# Mutating an antibody Fv against nucleoid-associated protein ANASTE_01665

The target is nucleoid-associated protein ANASTE_01665 from Anaerofustis stercorihominis.

Target sequence: MAKGRMNGMGGGNMQGMMKQMQKMQADMERMQKELEETNYEATSGGGAVKAVVSGEKLVQSIEVDPDMLKEEDAEIICDMIAAAVNEALNKASSDANSKMGSLTGGLGGLNIPGL

Starting Fv, numbered sequentially along each chain: VH: QVQLQQSDAELVKPGASVKISCKASGYTFTNFNMHWAKQKPEQGLEWIGYIVPSAGTTKYNEKFKGKATLTADKSSSTAYMQLNSLTSEDSAVYFCKRRYLQHWGQGTTLTVSS VL: DIQMTQSPASLSVSVGETVTITCRASENIDDELAWYQQKQGKSPQLLVYAADILDDGVPSRFSGSGSGTQYSLKINSLQSEDFGSYYCQHDYDLPLTFGGGTRLEIK

Here is the predicted structure of the unmutated complex.
């Protein structure tokens, strides 16, 4: 009687499920690394300010039109900088959510550290 | 099923430019970065760079900066690589690929001949 | 840039033999290494990633191993469909680089 070995298929399901989990974890780690290497940029003030951020949410550069620096109050320049940086960060977050959602089959609300 | 369909082989003269296409199907184009690679028979495989289709942002291998320009058209789910100022050293098979699920295009052969 | 040194450049072997292909990275790549198989006229196909994880559908006669800077692909009991070219690639840092390849031919 092979009935006592029916749980061997259950063991195969567990082994297959663990392999699939390991592969998903590796794929998520590789995706996160690629996101961290990616830069996102945005402008404000009609192009007077340009910000570049990474997928790690680190500001890589800020460029301000020199003429704007001469003509505008510091408060206005700082507001334009914040706007450009925040828009670039929004692009980074949106891209990360879309890519991680595609890997997890759209399991919304999955909170992945570092994203 | 995921497919990356590349444009046909090209025969071009030195000094010209060429634009190779890679049309994606079977997945949401903007959810994955598109990578490009060059292969010469005696010199193996080289990574060229990638494009982020959702943002238009690119990253290049330093060796290919100024040679290759990567673009993407979200509306047609197509990535492009333009190669400029062609020389015989640019004769190769070029592949597009998705990084995570290891899907490669079928390759586009470029021959640069006088 | 991380350089990948792959050896041997070619092998002539018989069906049923066991082969080992090696790949040395110029610096630690923390197990972020893939192995590809390429048949003539075809695109490369993934065999192993993360140094030792077989991709789905890859026969169990293939195995990857190694750590740090030294990695290997082993093919037990070689089959006629296993002949072709093999490449390693690190996935640790940009630029991504490939080993020089190993051509596996029928003796």

All structures and binding outcomes here are computed predictions, not laboratory measurements.

## Trial 1: heavy threonine 57 to serine and light aspartate 91 to glutamate

Heavy Thr57, in CDR-H2, rests against target Asn39 and hydrogen-bonds to its backbone. Light Asp91, in CDR-L3, forms a salt bridge with target Arg30. Together, the mutations are expected to help, and both enter the working design.

The hydrogen bond and salt bridge survive, while heavy Leu101 gains contact with target Leu103. The longer glutamate may reach the arginine more comfortably, but this trial cannot apportion the credit.

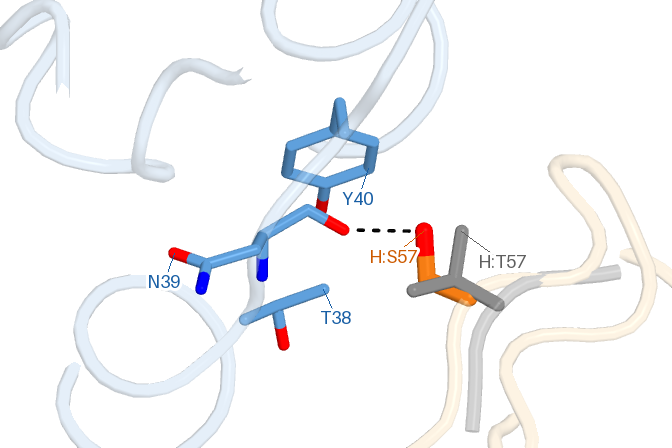
Heavy threonine 57 to serine beside target Thr38, Asn39 and Tyr40, with the old side chain gray, the new one orange and target residues blue. Each close-up shows one of several predicted models, with close polar atoms joined by dashes; the text follows the consensus of the predictions, so the two can differ.

## Trial 2: heavy tyrosine 100 to lysine

Heavy Tyr100, in CDR-H3, lies against Met31 and Glu34 on a target helix. Lysine is expected to hurt badly and is discarded.

No reliable binding arrangement emerges. A positive charge is probably costly between the greasy target Met31 and the positive target Arg30, even with acids nearby.

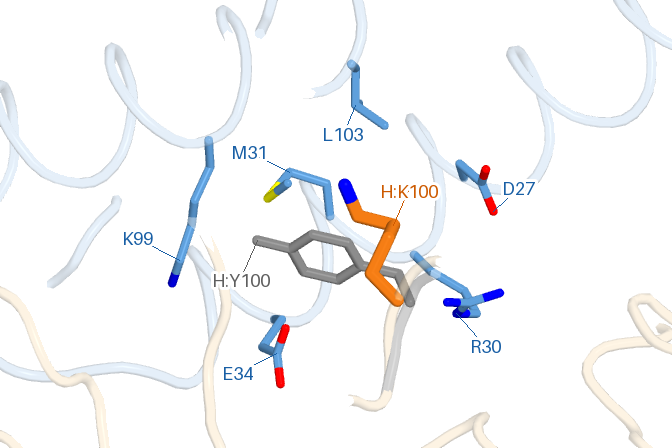
Heavy tyrosine 100 to lysine, with target Asp27, Arg30, Met31, Glu34, Lys99 and Leu103.

## Trial 3: light isoleucine 53 to tyrosine

Light Ile53, in CDR-L2, touches target Gln22 and Lys23. Little change is expected from tyrosine, so isoleucine stays.

The ring keeps target Gln22 and exchanges Lys23 for Ala26, apparently trading one modest contact for another.

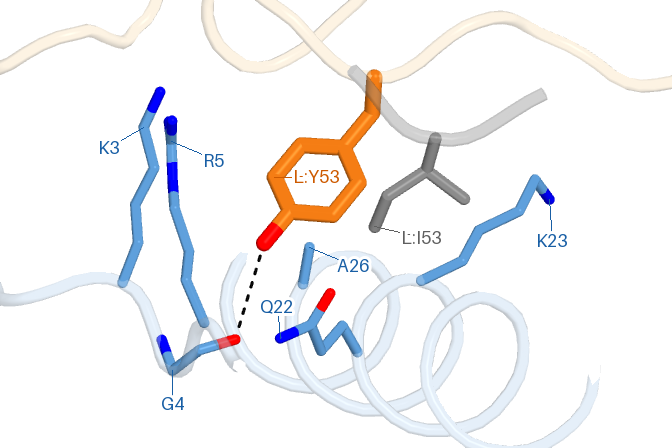
Light isoleucine 53 to tyrosine, with target Lys3, Gly4, Arg5, Gln22, Lys23 and Ala26.

## Trial 4: light isoleucine 53 to aspartate

The same isoleucine, against target Gln22 and Lys23, now becomes an acid. This mutation is expected to hurt and is dropped.

Aspartate pairs with target Lys3, but the binder shifts and heavy-chain contacts with target Glu37, Ser98 and Leu103 disappear. A salt bridge to a loop seems a poor substitute for the nonpolar surface that isoleucine or tyrosine offers the helix.

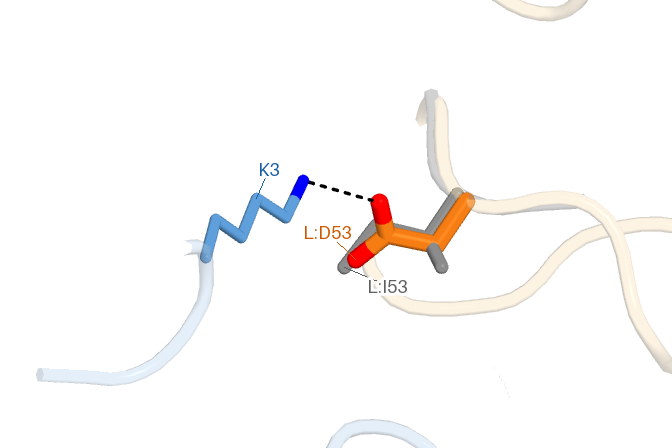
Light isoleucine 53 to aspartate near target Lys3, with the earlier binder overlaid on the new pose.

## Trial 5: heavy valine 52 to tyrosine

Heavy Val52, in CDR-H2, only grazes target Thr38, Asp95 and Lys99. Tyrosine is expected to hurt severely, and valine remains.

The variant has no dependable modelled pose. Light contact need not mean spare room: the ring may be too large for the space among these residues.

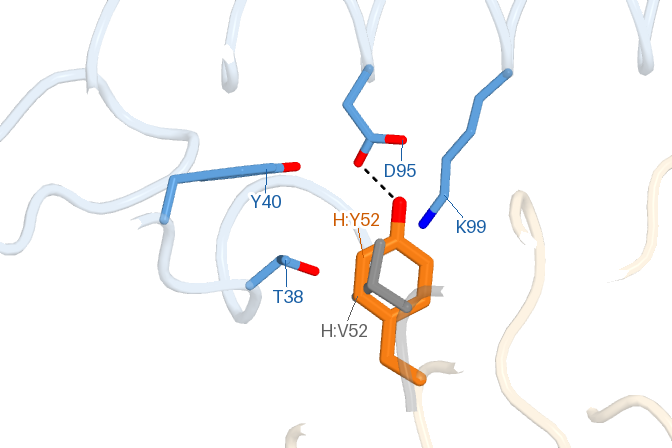
Heavy valine 52 to tyrosine, with target Thr38, Tyr40, Asp95 and Lys99.

## Trial 6: heavy serine 54 to lysine

Heavy Ser54, in CDR-H2, hydrogen-bonds to target Asp95. The expected effect of lysine is negligible, and the working design keeps serine.

Lysine makes no salt bridge with that aspartate. It instead lies along target Ser94 and Ser98 and hydrogen-bonds to the latter, probably an even exchange.

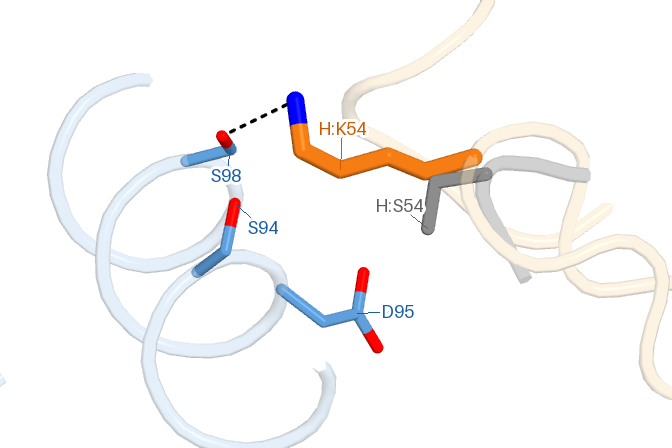
Heavy serine 54 to lysine, with target Ser94, Asp95 and Ser98.

## Trial 7: heavy tyrosine 100 to phenylalanine

This mutation removes the hydroxyl from the ring that contacts target Met31 and Glu34. It is expected neither to help nor to hurt, and is not adopted.

Phenylalanine meets target Asp27, Arg30, Met31 and Leu103, while heavy Leu101 loses its contact with that leucine. The hydroxyl appears dispensable.

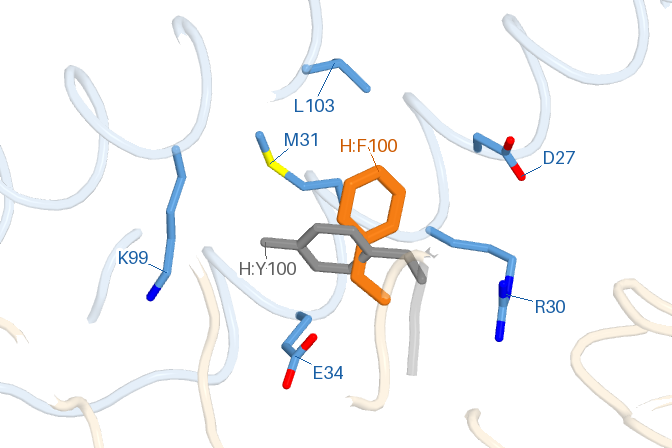
Heavy tyrosine 100 to phenylalanine, with target Asp27, Arg30, Met31, Glu34, Lys99 and Leu103.

## Trial 8: light tyrosine 92 to phenylalanine

Light Tyr92, in CDR-L3, hydrogen-bonds through its backbone to target Lys33. Predicted binding holds steady with phenylalanine, so tyrosine stays.

The bond persists, as suits a main-chain interaction that needs no side-chain hydroxyl.

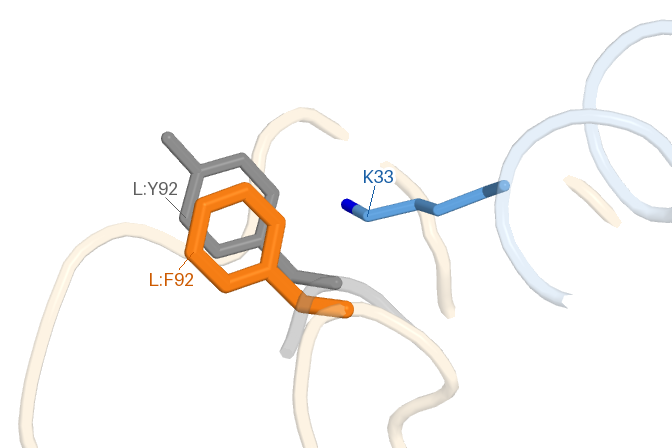
Light tyrosine 92 to phenylalanine beside target Lys33.

## Trial 9: heavy phenylalanine 32 to histidine

Heavy Phe32, in CDR-H1, leans on target Ser102. Histidine is expected to make little difference and is set aside.

The smaller, more polar ring only brushes target Lys99 and Ser102, suggesting that the original contact contributes little here.

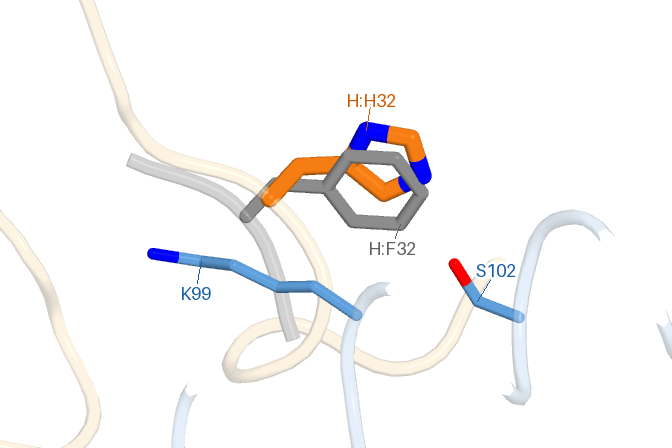
Heavy phenylalanine 32 to histidine, with target Lys99 and Ser102.

## Trial 10: heavy glutamine 102 to glycine

Heavy Gln102, in CDR-H3, makes only glancing contact with target Arg30. Removing its side chain is expected to be neutral, and the working design is unchanged.

Glycine has no lasting contact with the target, though several CDR-H1 and CDR-H2 contacts rearrange. The glutamine apparently supplies little to lose.

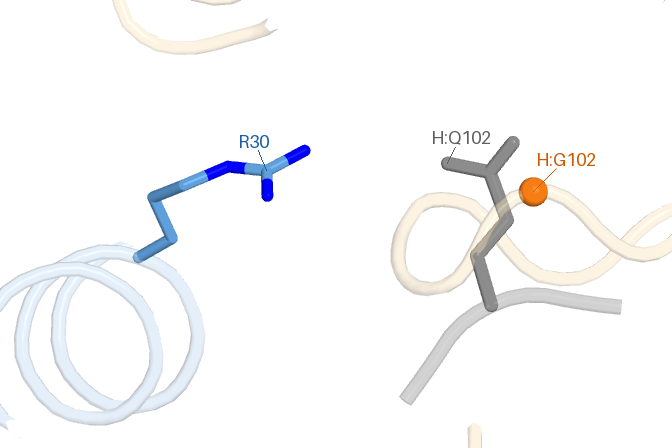
Heavy glutamine 102 to glycine near target Arg30.

## Trial 11: heavy asparagine 33 to arginine

Heavy Asn33, in CDR-H1, sits against target Glu34 and hydrogen-bonds to both it and target Lys99. Arginine is expected to hurt, so asparagine is retained.

Although arginine forms salt bridges with target Glu34 and Glu37, the bond to Lys99 goes. Heavy His35, Tyr50 and Ser57 also lose hydrogen bonds to target Glu34, Thr38 and Asn39, respectively. A long, positive side chain seems to disrupt more than it adds.

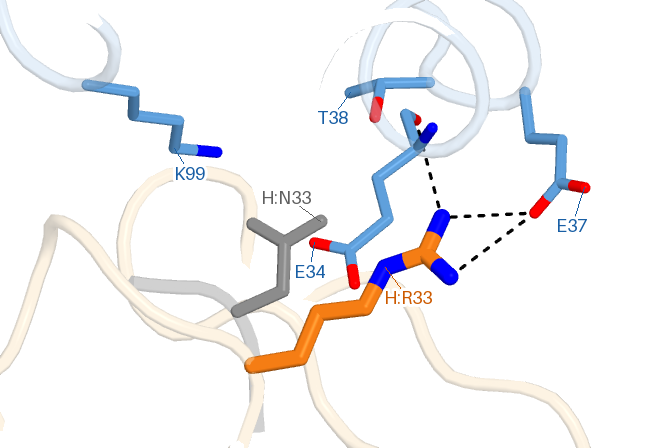
Heavy asparagine 33 to arginine, with target Glu34, Glu37, Thr38 and Lys99.

## Trial 12: heavy asparagine 33 to lysine

Lysine now replaces the asparagine that links target Glu34 and Lys99. It is expected to hurt greatly and is rejected.

No trustworthy pose is found. Asparagine's compact amide can both donate and accept hydrogen bonds, which probably suits a site between opposite charges better than either long base does.

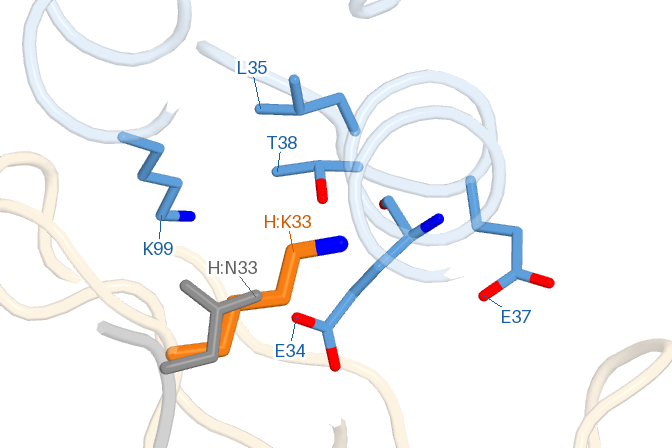
Heavy asparagine 33 to lysine overlaid on the earlier design's pose, with target Glu34, Leu35, Glu37, Thr38 and Lys99.

## Trial 13: heavy glutamine 102 to glutamate

The glutamine that skims target Arg30 becomes an acid of similar shape. The mutation is expected to help and joins the working design.

Heavy Glu102 forms a salt bridge with that arginine, and contacts around target Glu37 to Tyr40 reshuffle. Since glutamine and glycine perform alike, the charge is the likely source of the gain.

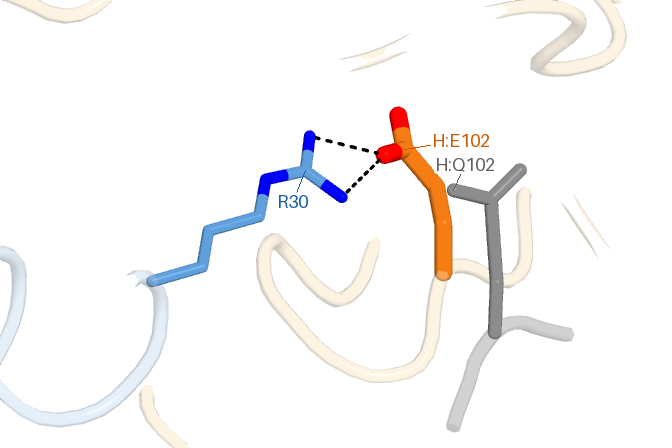
Heavy glutamine 102 to glutamate near target Arg30.

## Trial 14: light tyrosine 49 to leucine

Light Tyr49, a framework residue, lies across target Lys23, Ala26 and Arg30 and hydrogen-bonds to target Lys23 and Asp27. Leucine is expected to help, and it is carried forward.

It keeps the three packing contacts without either hydrogen bond. The binder shifts, and heavy Tyr50 now touches target Glu34 and bonds to target Glu37. The smaller side chain may let the Fv settle better, though the local contacts alone do not explain the gain.

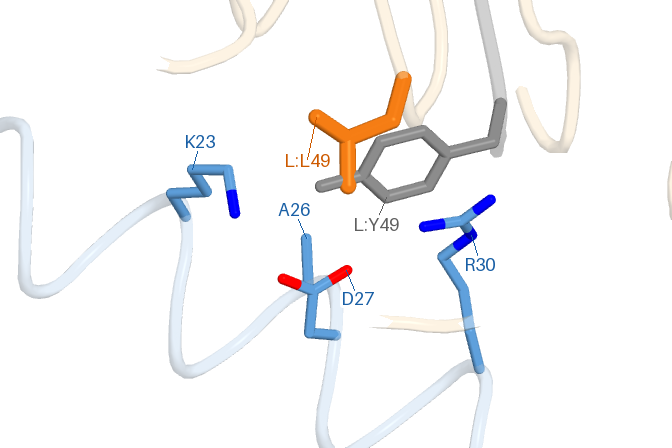
Light tyrosine 49 to leucine, with target Lys23, Ala26, Asp27 and Arg30.

## Trial 15: heavy tyrosine 100 to proline

In the working design, heavy Tyr100 now contacts target Arg30, Met31 and Glu34, hydrogen-bonding to Glu34 and the Arg30 backbone. Proline is expected to help and is adopted.

It nestles against target Asp27, Met31 and Leu103, and heavy Phe32 also reaches Met31. Taken with lysine and phenylalanine, this suggests a site that prefers an uncharged, largely nonpolar residue. Proline may additionally stiffen CDR-H3 in a useful shape.

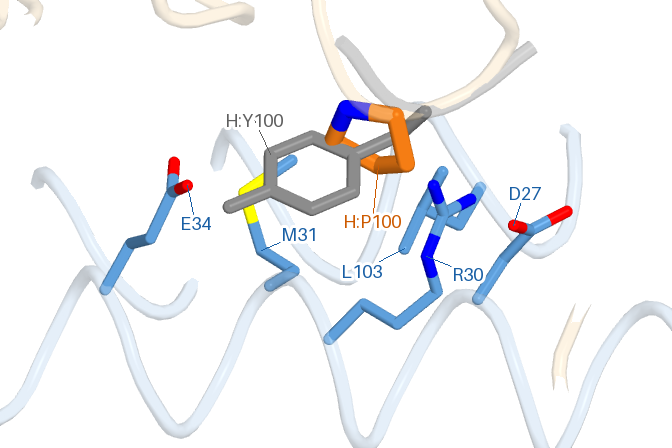
Heavy tyrosine 100 to proline, with target Asp27, Arg30, Met31, Glu34 and Leu103.

## Trial 16: heavy glutamate 102 to glycine and light leucine 49 to tyrosine

Heavy Glu102 pairs with target Arg30 but also sits near the like-charged target Asp27. Light Leu49 touches target Lys23 and Arg30. The combination is expected to hurt, and neither mutation is kept.

Glycine gives up the salt bridge. Tyrosine again bonds to target Asp27, while light Asp55 loses its salt bridge with target Lys23. Both mutations remove residues that helped earlier, so either or both may be responsible.

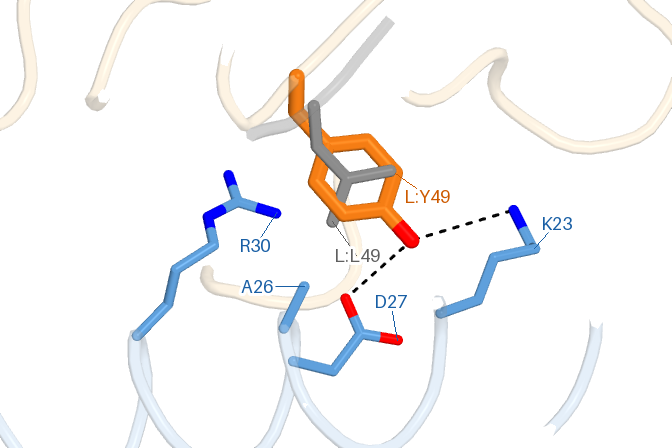
Light leucine 49 to tyrosine, with target Lys23, Ala26, Asp27 and Arg30.

## Trial 17: heavy lysine 59 to histidine

Heavy Lys59, in CDR-H2, rests on target Glu37. No appreciable change is expected with histidine, so lysine stays.

Histidine makes the same contact, suggesting that a full positive charge is unnecessary here.

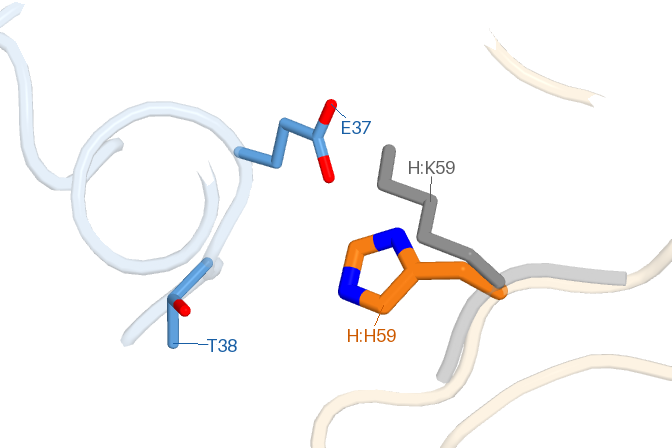
Heavy lysine 59 to histidine, with target Glu37 and Thr38.

## Trial 18: heavy serine 57 to threonine

Heavy Ser57 touches target Thr38 and Asn39 and hydrogen-bonds to the Asn39 backbone. Restoring threonine is expected to leave binding much the same, and serine remains.

Threonine preserves the bond and the contact with target Thr38, so either small hydroxyl residue seems adequate. This points to light Glu91 as the useful mutation in trial 1, although the surrounding design has since changed.

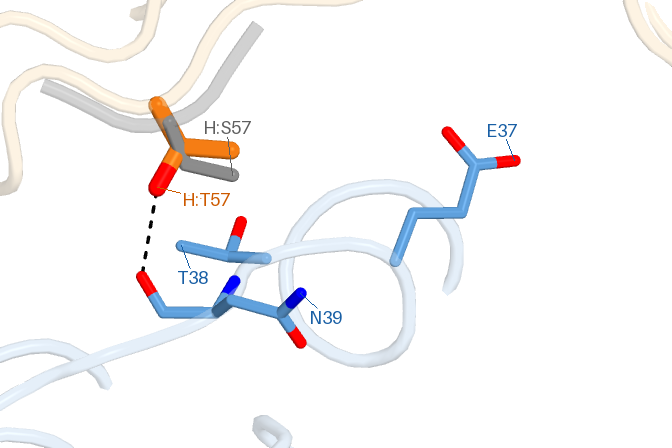
Heavy serine 57 to threonine, with target Glu37, Thr38 and Asn39.

## The final design

The best design is the one reached in trial 15, carrying heavy Ser57, Pro100 and Glu102 with light Leu49 and Glu91. It is predicted to bind far better than the starting Fv, and its interface is modelled with confidence.

Final sequence: VH: QVQLQQSDAELVKPGASVKISCKASGYTFTNFNMHWAKQKPEQGLEWIGYIVPSAGSTKYNEKFKGKATLTADKSSSTAYMQLNSLTSEDSAVYFCKRRPLEHWGQGTTLTVSS VL: DIQMTQSPASLSVSVGETVTITCRASENIDDELAWYQQKQGKSPQLLVLAADILDDGVPSRFSGSGSGTQYSLKINSLQSEDFGSYYCQHEYDLPLTFGGGTRLEIK

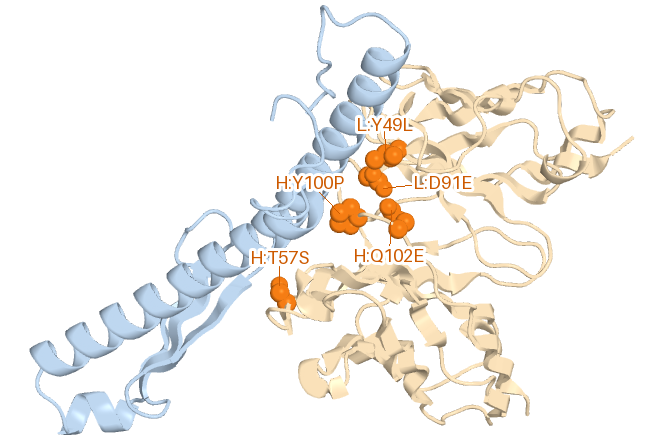
The final complex, with the target pale blue, the binder pale orange and side chains that differ from the start as orange spheres.

## What this target wants from a binder

The predictions favor a binder centered on the target helix running from Gln22 to Glu37. Target Arg30 takes acidic partners, supplied by heavy Glu102 and light Glu91. Target Glu34 is held by heavy Asn33, His35 and Arg99, and the compact asparagine, which also reaches target Lys99, is preferred to either long base.

Nonpolar residues are favored beside these polar contacts. Proline at heavy 100 suits target Met31 and Leu103, leucine at light 49 suits the stretch from target Lys23 to Arg30, and isoleucine or tyrosine at light 53 covers target Gln22. Serine or threonine at heavy 57 serves the target Asn39 backbone. Light-chain acids also pair with target Lys3, Lys23 and Lys33, though these pairings are not tested individually.

The predictions argue against lysine at heavy 100, lysine or arginine at heavy 33, tyrosine's bulk at heavy 52 and aspartate at light 53. They favor adding a salt bridge where the old side chain contributes little, and disfavor adding one at the cost of established packing or a hydrogen-bond network.